Substitutions in a nanobody directed at the ribosomal silencing factor RsfS

A tryptophan on a β-strand of RsfS, a ribosomal silencing factor from Planctomycetota, offers a broad aromatic face to the nanobody examined here. The structures and effects described come from a prediction model, not from binding experiments.

Target sequence: MVEKQVMDNKEFAFEAAKIAAGLNCTDVKVVDLRGKSPATEFFVIATSTSARQSRTVADDIDDFAEEAGHARYGRAGYDIGRWILLDYVDVVVHVFDAESRDYYQLESLWGDAKEYAVAE

Starting nanobody: QVQLQESGGGLVQPGGSLRLSCAASGSTISDIYLGWYRQAPGKQREPVAISLYRFLPFYAEPVKGRFTISRDNAQNKVYLQMNSLKPEDTAVYYCWLLGMGEDGPSWGQGTQVTVSS

Folding the sequences together gives this model.
């Protein structure tokens, strides 16, 4: 019998952010929502330069998530690749192109939630 | 494809209330991301209330405590209850949905809210 260890939510969010940064995404952040949301603990937000890069980042994050014990609840935006959302329930990953990140202004909604910039 | 139709906008005095409604068709709204954006004259469209998950939603700072987003999955409707309205809330309000498996958000046509004495 094989027991699969589930990675801590904070660790998972930061590892996902590192994957995005390692694939040349810019302005990569982890947003700490603990105490502000009862369902989701972290957002990961990254900017990509192309739809192909966005899909590659999403695929690599999803492969890592499976190994880390974080089943994907849902995915949106994959084919067009302007805003890819990967929903792991406790962690949600957003991969935007620059135009879409500016247009949707999702980041304006966190108020004073703590943000961590994640460098390469 | 999801089609969205907003209603419930209008002219209201400061301090008043409105309830915006958004009817969705072409898909169910259970387990999707949804929200409301607004666009004031001469300004960029901005988020007002967004549920990126079906639980506790996020609100823009200027509307916290005054606006409440909700949904009725059985009727396929999304609502925005707007209380204690101020002139700066004057804008076109847009319903927005992002379904799992969709390629991008769907937008409604917008409904005008005007807060003026």
């Amino acid at each position: 019998m094989v027991e699969k260890q589930v990675m801590d939510n904070k660790e998972f969010a930061f590892e996902a952010a590192k994957i995005a940064a390692g694939l040349n995404c810019t302005d990569v952040k982890v947003v700490d929502l603990r105490g502000k949301s009862p369902a989701t603990e972290f957002f990961v937000i990254a900017t990509s330069t192309s739809a192909r890069q966005s899909r590659t980042v999403a695929d690599d994050i999803d492969d890592f998530a499976e190994e880390a014990g974080h089943a994907r609840y849902g995915r949106a935006g994959y084919d067009i690749g302007r805003w890819i959302l990967l929903d792991y329930v406790d962690v949600v990953v957003h991969v935007f192109d620059a135009e879409s990140r500016d247009y949707y202004q999702l980041e304006s909604l966190w108020g004073d939630a703590k943000e961590y910039a994640v460098a390469e | 494809q999801v089609q969205l139709q907003e209603s419930g906008g209008g002219l209201v005095q400061p301090g008043g209330s409105l309830r915006l409604s958004c009817a969705a068709s072409g898909s169910t709204i259970s387990d999707i991301y949804l929200g409301w954006y607004r666009q004031a004259p001469g300004k960029q469209r901005e988020p007002v209330a967004i549920s990126l998950y079906r639980f506790l939603p996020f609100y823009a700072e200027p509307v916290k405590g005054r606006f409440t987003i909700s949904r009725d999955n059985a009727q396929n409707k999304v609502y925005l209850q707007m209380n204690s309205l101020k002139p700066e809330d004057t804008a076109v309000y847009y319903c927005w949905l992002l379904g799992m498996g969709e390629d991008g958000p769907s937008w409604g046509q917008g409904t005008q809210v005007t807060v003026s004495s």

Numbering is sequential along each chain and follows no antibody scheme. Initially, the binder's CDR3 lies over that tryptophan, target Trp83, and its CDR2 reaches target Phe43. Each mutant is built on, and compared with, the running best, at first the starting nanobody.

The first mutant combines Leu52 to Met in CDR2 with Pro105 to Ser in CDR3. The leucine touches target Phe43, and the proline target Trp83 and Tyr104. Predicted binding is neither helped nor hurt, and the running best stands. In a shifted pose, Met52 meets target Val92 and Ser105 hydrogen-bonds to target Tyr104, while CDR3 loses hold of target Gly74 and Arg75. Gains and losses may cancel.

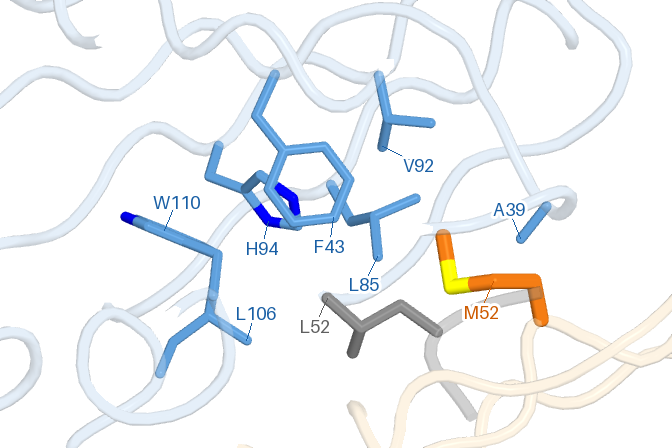
Leu52 to Met near target Phe43 and Val92, with the old side chain gray, the new one orange and target residues blue. Throughout, dashed lines are the polar contacts of just the one model drawn; the discussion ignores those that don't recur across predictions.

Binder Phe58, in CDR2, rests against target Leu33, Phe43 and Leu109. Phe58 to Ile seems to diminish modelled affinity and is not kept. Isoleucine retains Phe43 and Leu109 and picks up Ala39, but no longer reaches Leu33. A branched aliphatic side chain probably covers this hydrophobic patch less well than a ring.

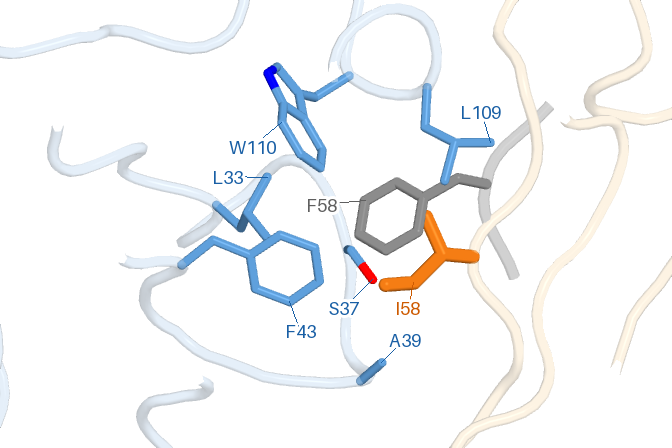
Phe58 to Ile among target Leu33, Ala39, Phe43 and Leu109.

The next mutant pairs Phe58 to Leu with Tyr53 to Met, replacing a CDR2 tyrosine that lies against target Asp87 and Val89. In silico, affinity declines relative to the running best. Leu58 holds only target Phe43, and Met53 moves to target Tyr73. Losing either ring could be responsible, so neither substitution is judged alone.

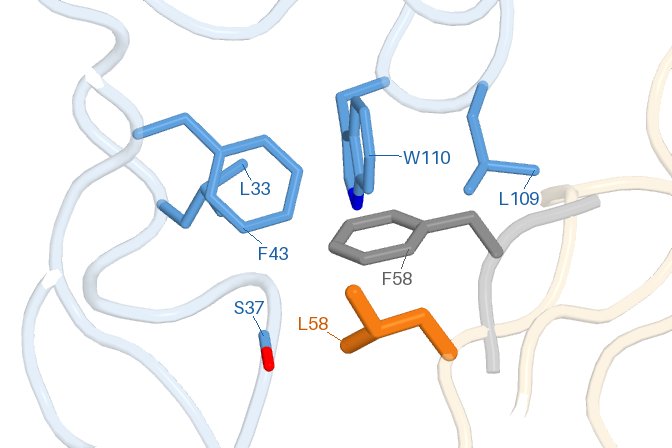
Phe58 to Leu beside target Leu33, Phe43 and Leu109.

Tyr53 to Trp is then combined with Tyr33 to Asn in CDR1, where the tyrosine leans on target Leu85 and hydrogen-bonds to Asp87. Given these substitutions, the model expects diminished binding. The pose shifts: Trp53 spreads across target Tyr73, Gly74, Arg75, Leu85 and Asp87, while Asn33 only grazes Leu85. CDR3 loses contacts along target residues 74 to 76, suggesting that the indole competes with it for space.

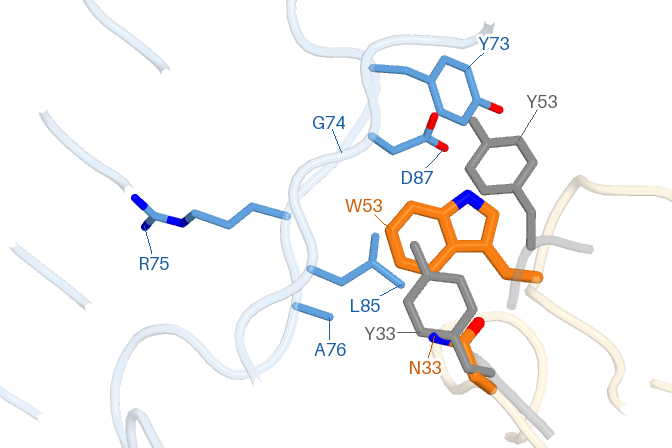
Tyr53 to Trp and Tyr33 to Asn near target Tyr73, Leu85 and Asp87, with the old binder laid onto the new pose.

Binder Glu102, in CDR3, forms a main-chain hydrogen bond with target Gly77. For Glu102 to Ala, the computed result is parity with the running best, which stays in place. Alanine makes the same bond, so the glutamate side chain appears dispensable.

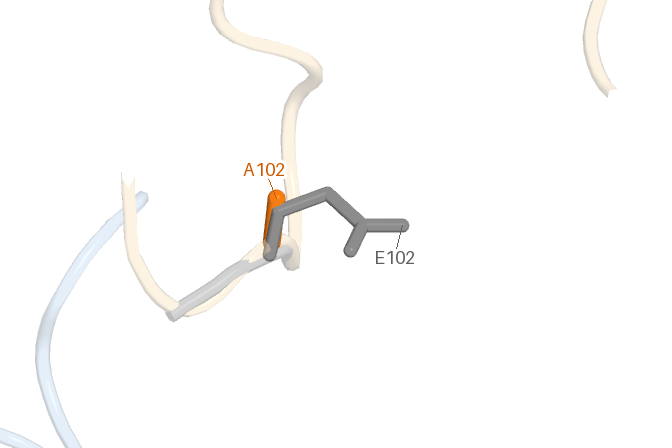
Glu102 to Ala, with no target residue close enough to be drawn.

Ile50 to Arg is tried with Phe58 to Leu; both original CDR2 residues contact target Leu109. The pair hurts predicted binding severely, and the model cannot place the nanobody reliably. A charge on this hydrophobic patch is a plausible cause, though the ring at 58 is lost as well.

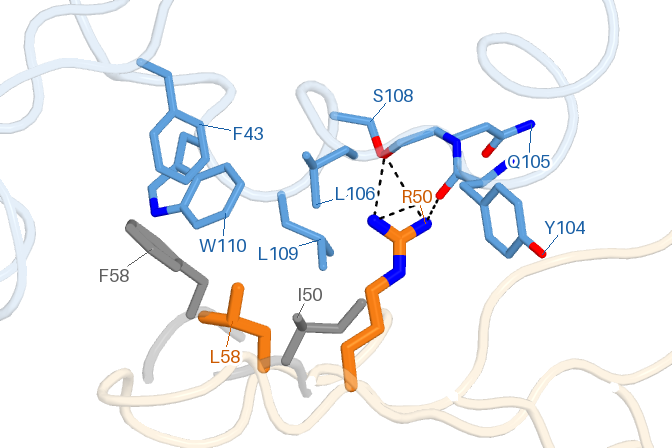
Ile50 to Arg and Phe58 to Leu near target Phe43, Leu106 and Leu109.

Another mutant carries Leu52 to Arg and Leu98 to Arg. The first leucine touches target Phe43, and the second, in CDR3, target Ala76 and Trp83. Together they seem to diminish modelled affinity sharply, and no dependable pose emerges. Long cationic side chains may be hard to accommodate against these nonpolar surfaces, but their separate effects are unknown.

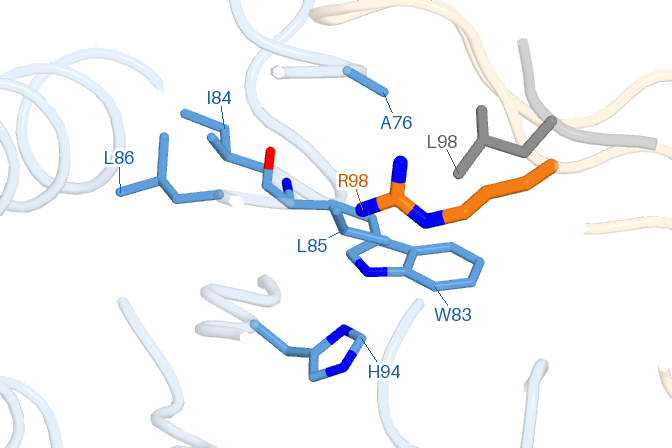
Leu98 to Arg near target Ala76, Trp83 and Leu85, with the mutant laid onto the earlier design's pose.

Binder Asp103, in CDR3, lies against target Ile80 and near the like charge of target Asp79. With Asp103 to Asn, computed affinity falls below that of the running best. The repulsion is gone, but asparagine merely brushes target Gly77 and Ile80. Looser packing may outweigh the electrostatic relief.

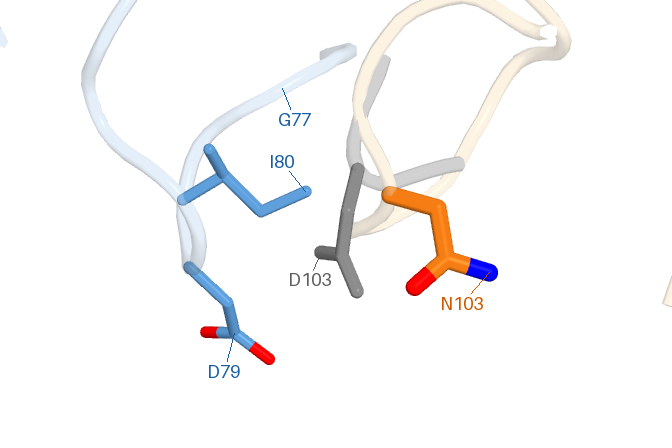
Asp103 to Asn beside target Gly77, Asp79 and Ile80.

Tyr33 to Ala removes the ring that meets target Leu85 and Asp87, and Gly101 to Asp replaces a CDR3 glycine whose main chain bonds to target Arg75. The model expects weaker binding from this pair. The nanobody repositions, with Ala33 on target Trp83 and Asp101 scarcely reaching target Ile80. Both original hydrogen bonds disappear, and either loss could unsettle the pose.

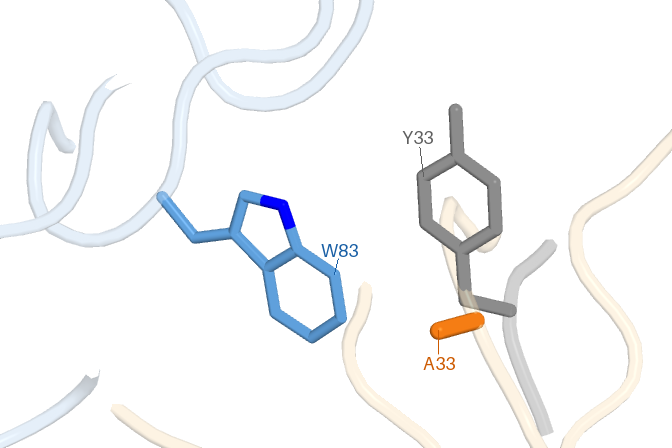
Tyr33 to Ala beside target Trp83, with the old binder laid onto the new pose.

Leu52 to Asp puts a short acidic side chain in place of the leucine on target Phe43. The predicted result is a gain, and this mutant becomes the running best. Asp52 itself only skims target Ala39, but binder Arg54 now hydrogen-bonds to the Ala39 main chain and to target Thr40. The benefit is probably indirect, through a rearranged CDR2, which the bulkier methionine tried earlier may not allow.

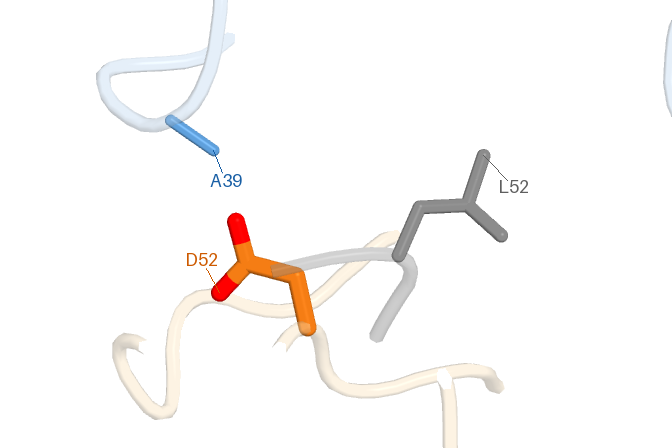
Leu52 to Asp near target Ala39, with the old binder laid onto the new pose.

On this background, Leu98 to Tyr is combined with Met100 to Phe in CDR3. The leucine contacts target Ala76 and Trp83, and the methionine target Tyr73 and Gly74. The pair helps predicted binding and is carried forward. Tyr98 keeps the leucine's contacts and adds hydrogen bonds to the main chain of target Gly77 and Trp83. Phe100 extends to target Arg75 and Asp87, and binder Tyr53 gains a hydrogen bond to Asp87. Flat rings seem well matched to these strands, although the credit cannot be divided.

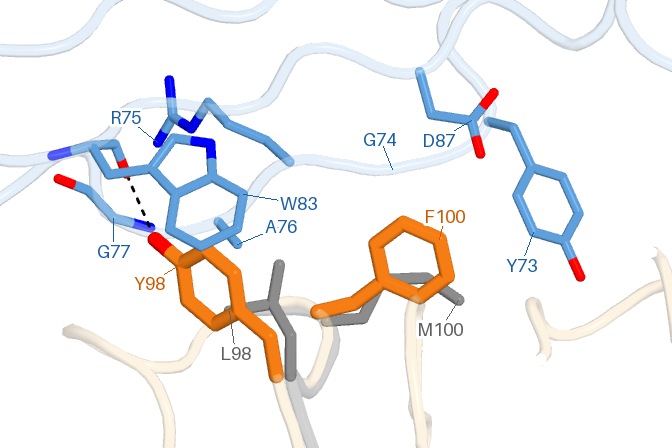
Leu98 to Tyr and Met100 to Phe against target Tyr73, Gly74, Ala76, Gly77 and Trp83.

Tyr98 to Trp alters that hydrogen-bonding ring, and comes with Tyr33 to Ile, at a residue now touching target Leu85 and His94. The combination seems to lower modelled affinity and is set aside. Trp98 covers target Ala76, Trp83 and Leu85 without the main-chain bonds, and Ile33 keeps only Leu85. Binder Tyr53 also loses its bond to target Asp87. Hydrophobic bulk apparently does not make up for the lost polar contacts.

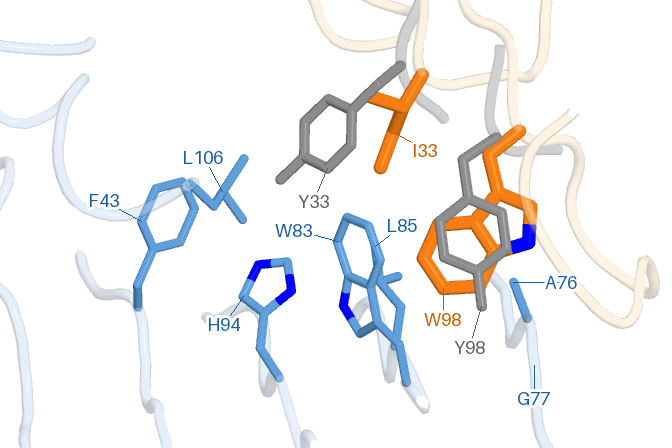
Tyr98 to Trp and Tyr33 to Ile near target Gly77, Trp83, Leu85 and His94.

Phe55 to Gly removes a CDR2 ring that now has no persistent target contact, while Glu102 to Ala revisits the residue bonded to target Gly77. In silico, affinity improves over the running best, and both substitutions are retained. Gly55 has no stable contact either, and Ala102 preserves the main-chain bond. Binder Arg54 trades bonds to target Thr40 and Val89 for one to Ala39, and framework Gln44 engages target Gln105. The earlier neutrality of alanine hints that glycine matters more, perhaps by relaxing the loop, but the contacts do not settle this.

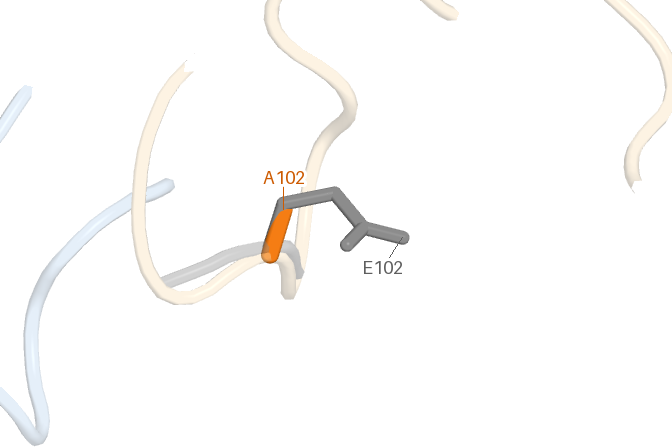
Glu102 to Ala in the mutant that also carries Phe55 to Gly, with no target residue near enough to be drawn.

Binder Gly99, in CDR3, makes only glancing contact with target Ala76. Given Gly99 to Arg, the model expects essentially unaltered binding, and glycine stays. Arginine touches Ala76 just as lightly, so its side chain probably points toward solvent.

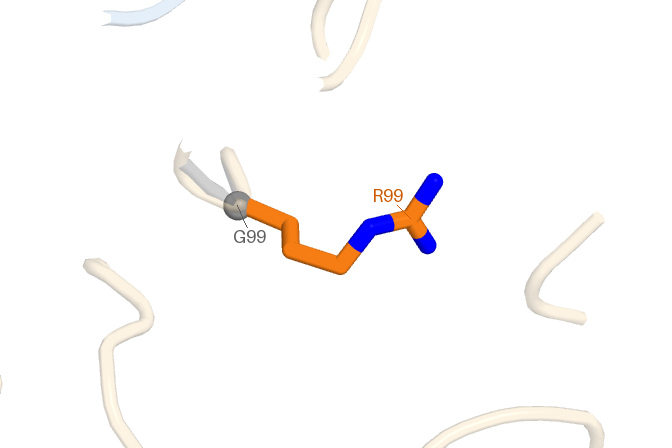
Gly99 to Arg, with no target residue within drawing range.

Tyr53 to Leu is paired with Phe58 to Leu. The tyrosine now meets target Tyr73 and hydrogen-bonds to Asp87, while the phenylalanine spans target Ser37, Ala39, Thr40, Phe43 and Leu109. The computed result is a loss relative to the running best. Leu53 keeps only Tyr73 and Leu58 only Phe43, and binder Pro57 loses its bond to target Ser37. A new salt bridge from binder Arg54 to target Asp87 apparently cannot offset the reduced coverage.

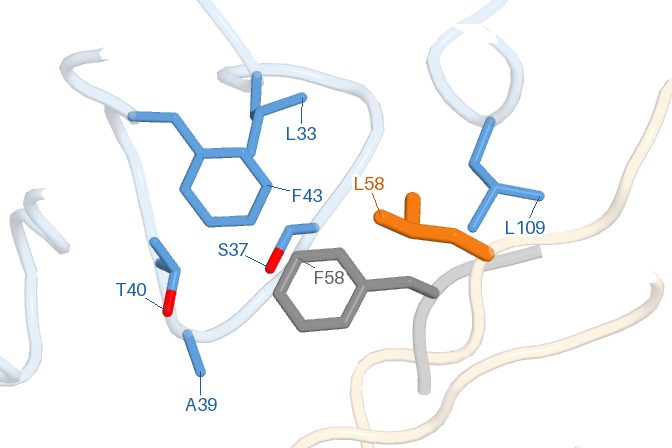
Phe58 to Leu facing target Ser37, Ala39, Thr40, Phe43 and Leu109.

Tyr98 to Leu and Phe100 to Met restore the original residues where the rings cover target Tyr73 to Gly77, Trp83, Leu85 and Asp87. This hurts predicted binding greatly, and the running best stands. Leu98 lacks the main-chain hydrogen bonds, Met100 reaches only target Gly74 and Arg75, and distant Pro57 releases target Ser37 and Pro38. The aromatic pair may therefore steady the whole pose.

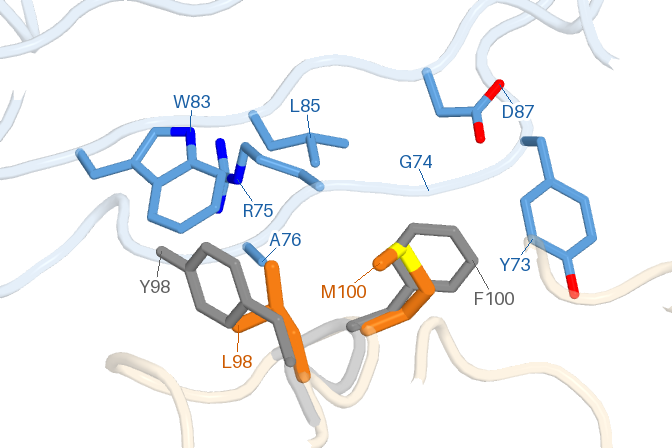
Tyr98 to Leu and Phe100 to Met near target Gly74, Arg75, Ala76 and Trp83.

The best design overall carries Leu52 to Asp, Phe55 to Gly, Leu98 to Tyr, Met100 to Phe and Glu102 to Ala. It is predicted to bind far better than the starting nanobody, with a confidently modelled interface.

Final nanobody: QVQLQESGGGLVQPGGSLRLSCAASGSTISDIYLGWYRQAPGKQREPVAISDYRGLPFYAEPVKGRFTISRDNAQNKVYLQMNSLKPEDTAVYYCWLYGFGADGPSWGQGTQVTVSS

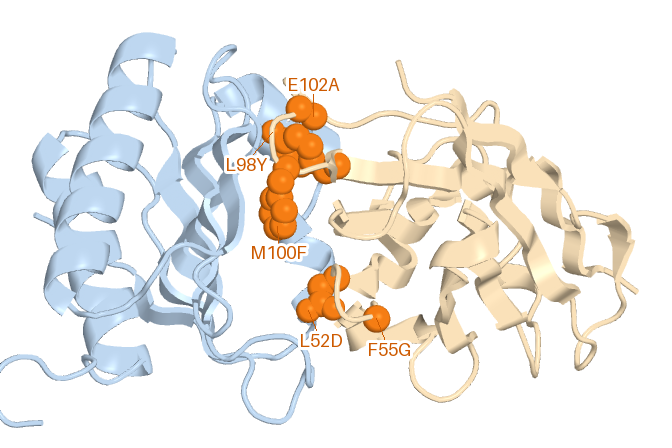
The final complex, with the target pale blue, the binder pale orange and side chains that differ from the start as orange spheres.

The predictions favor aromatic side chains on both sides of this site. In CDR3, Tyr98 and Phe100 together cover target Trp83 and the Tyr73 to Ala76 strand, with the tyrosine hydroxyl well placed for main-chain bonding. In CDR2, Phe58 suits the patch around target Phe43 and Leu109, beside a nonpolar Ile50. Tyrosines at binder positions 33 and 53 supply packing and hydrogen bonds to target Asp87, though neither is tested alone. Binder residues 101 and 102 bond to the target through their main chain, while framework Tyr37, Pro47 and Trp107 cover target Tyr103 to Leu109.

The model also prefers a short, polar aspartate at binder position 52, accepts glycine at 55, and is largely indifferent to the substitutions tried at 99 and 102. It disfavors aliphatic replacements for the interface rings, arginines aimed at hydrophobic patches, and the combinations that enlarge a tyrosine to tryptophan. Even an apparent charge conflict is not always worth removing, since aspartate at binder position 103 is predicted to serve better than asparagine.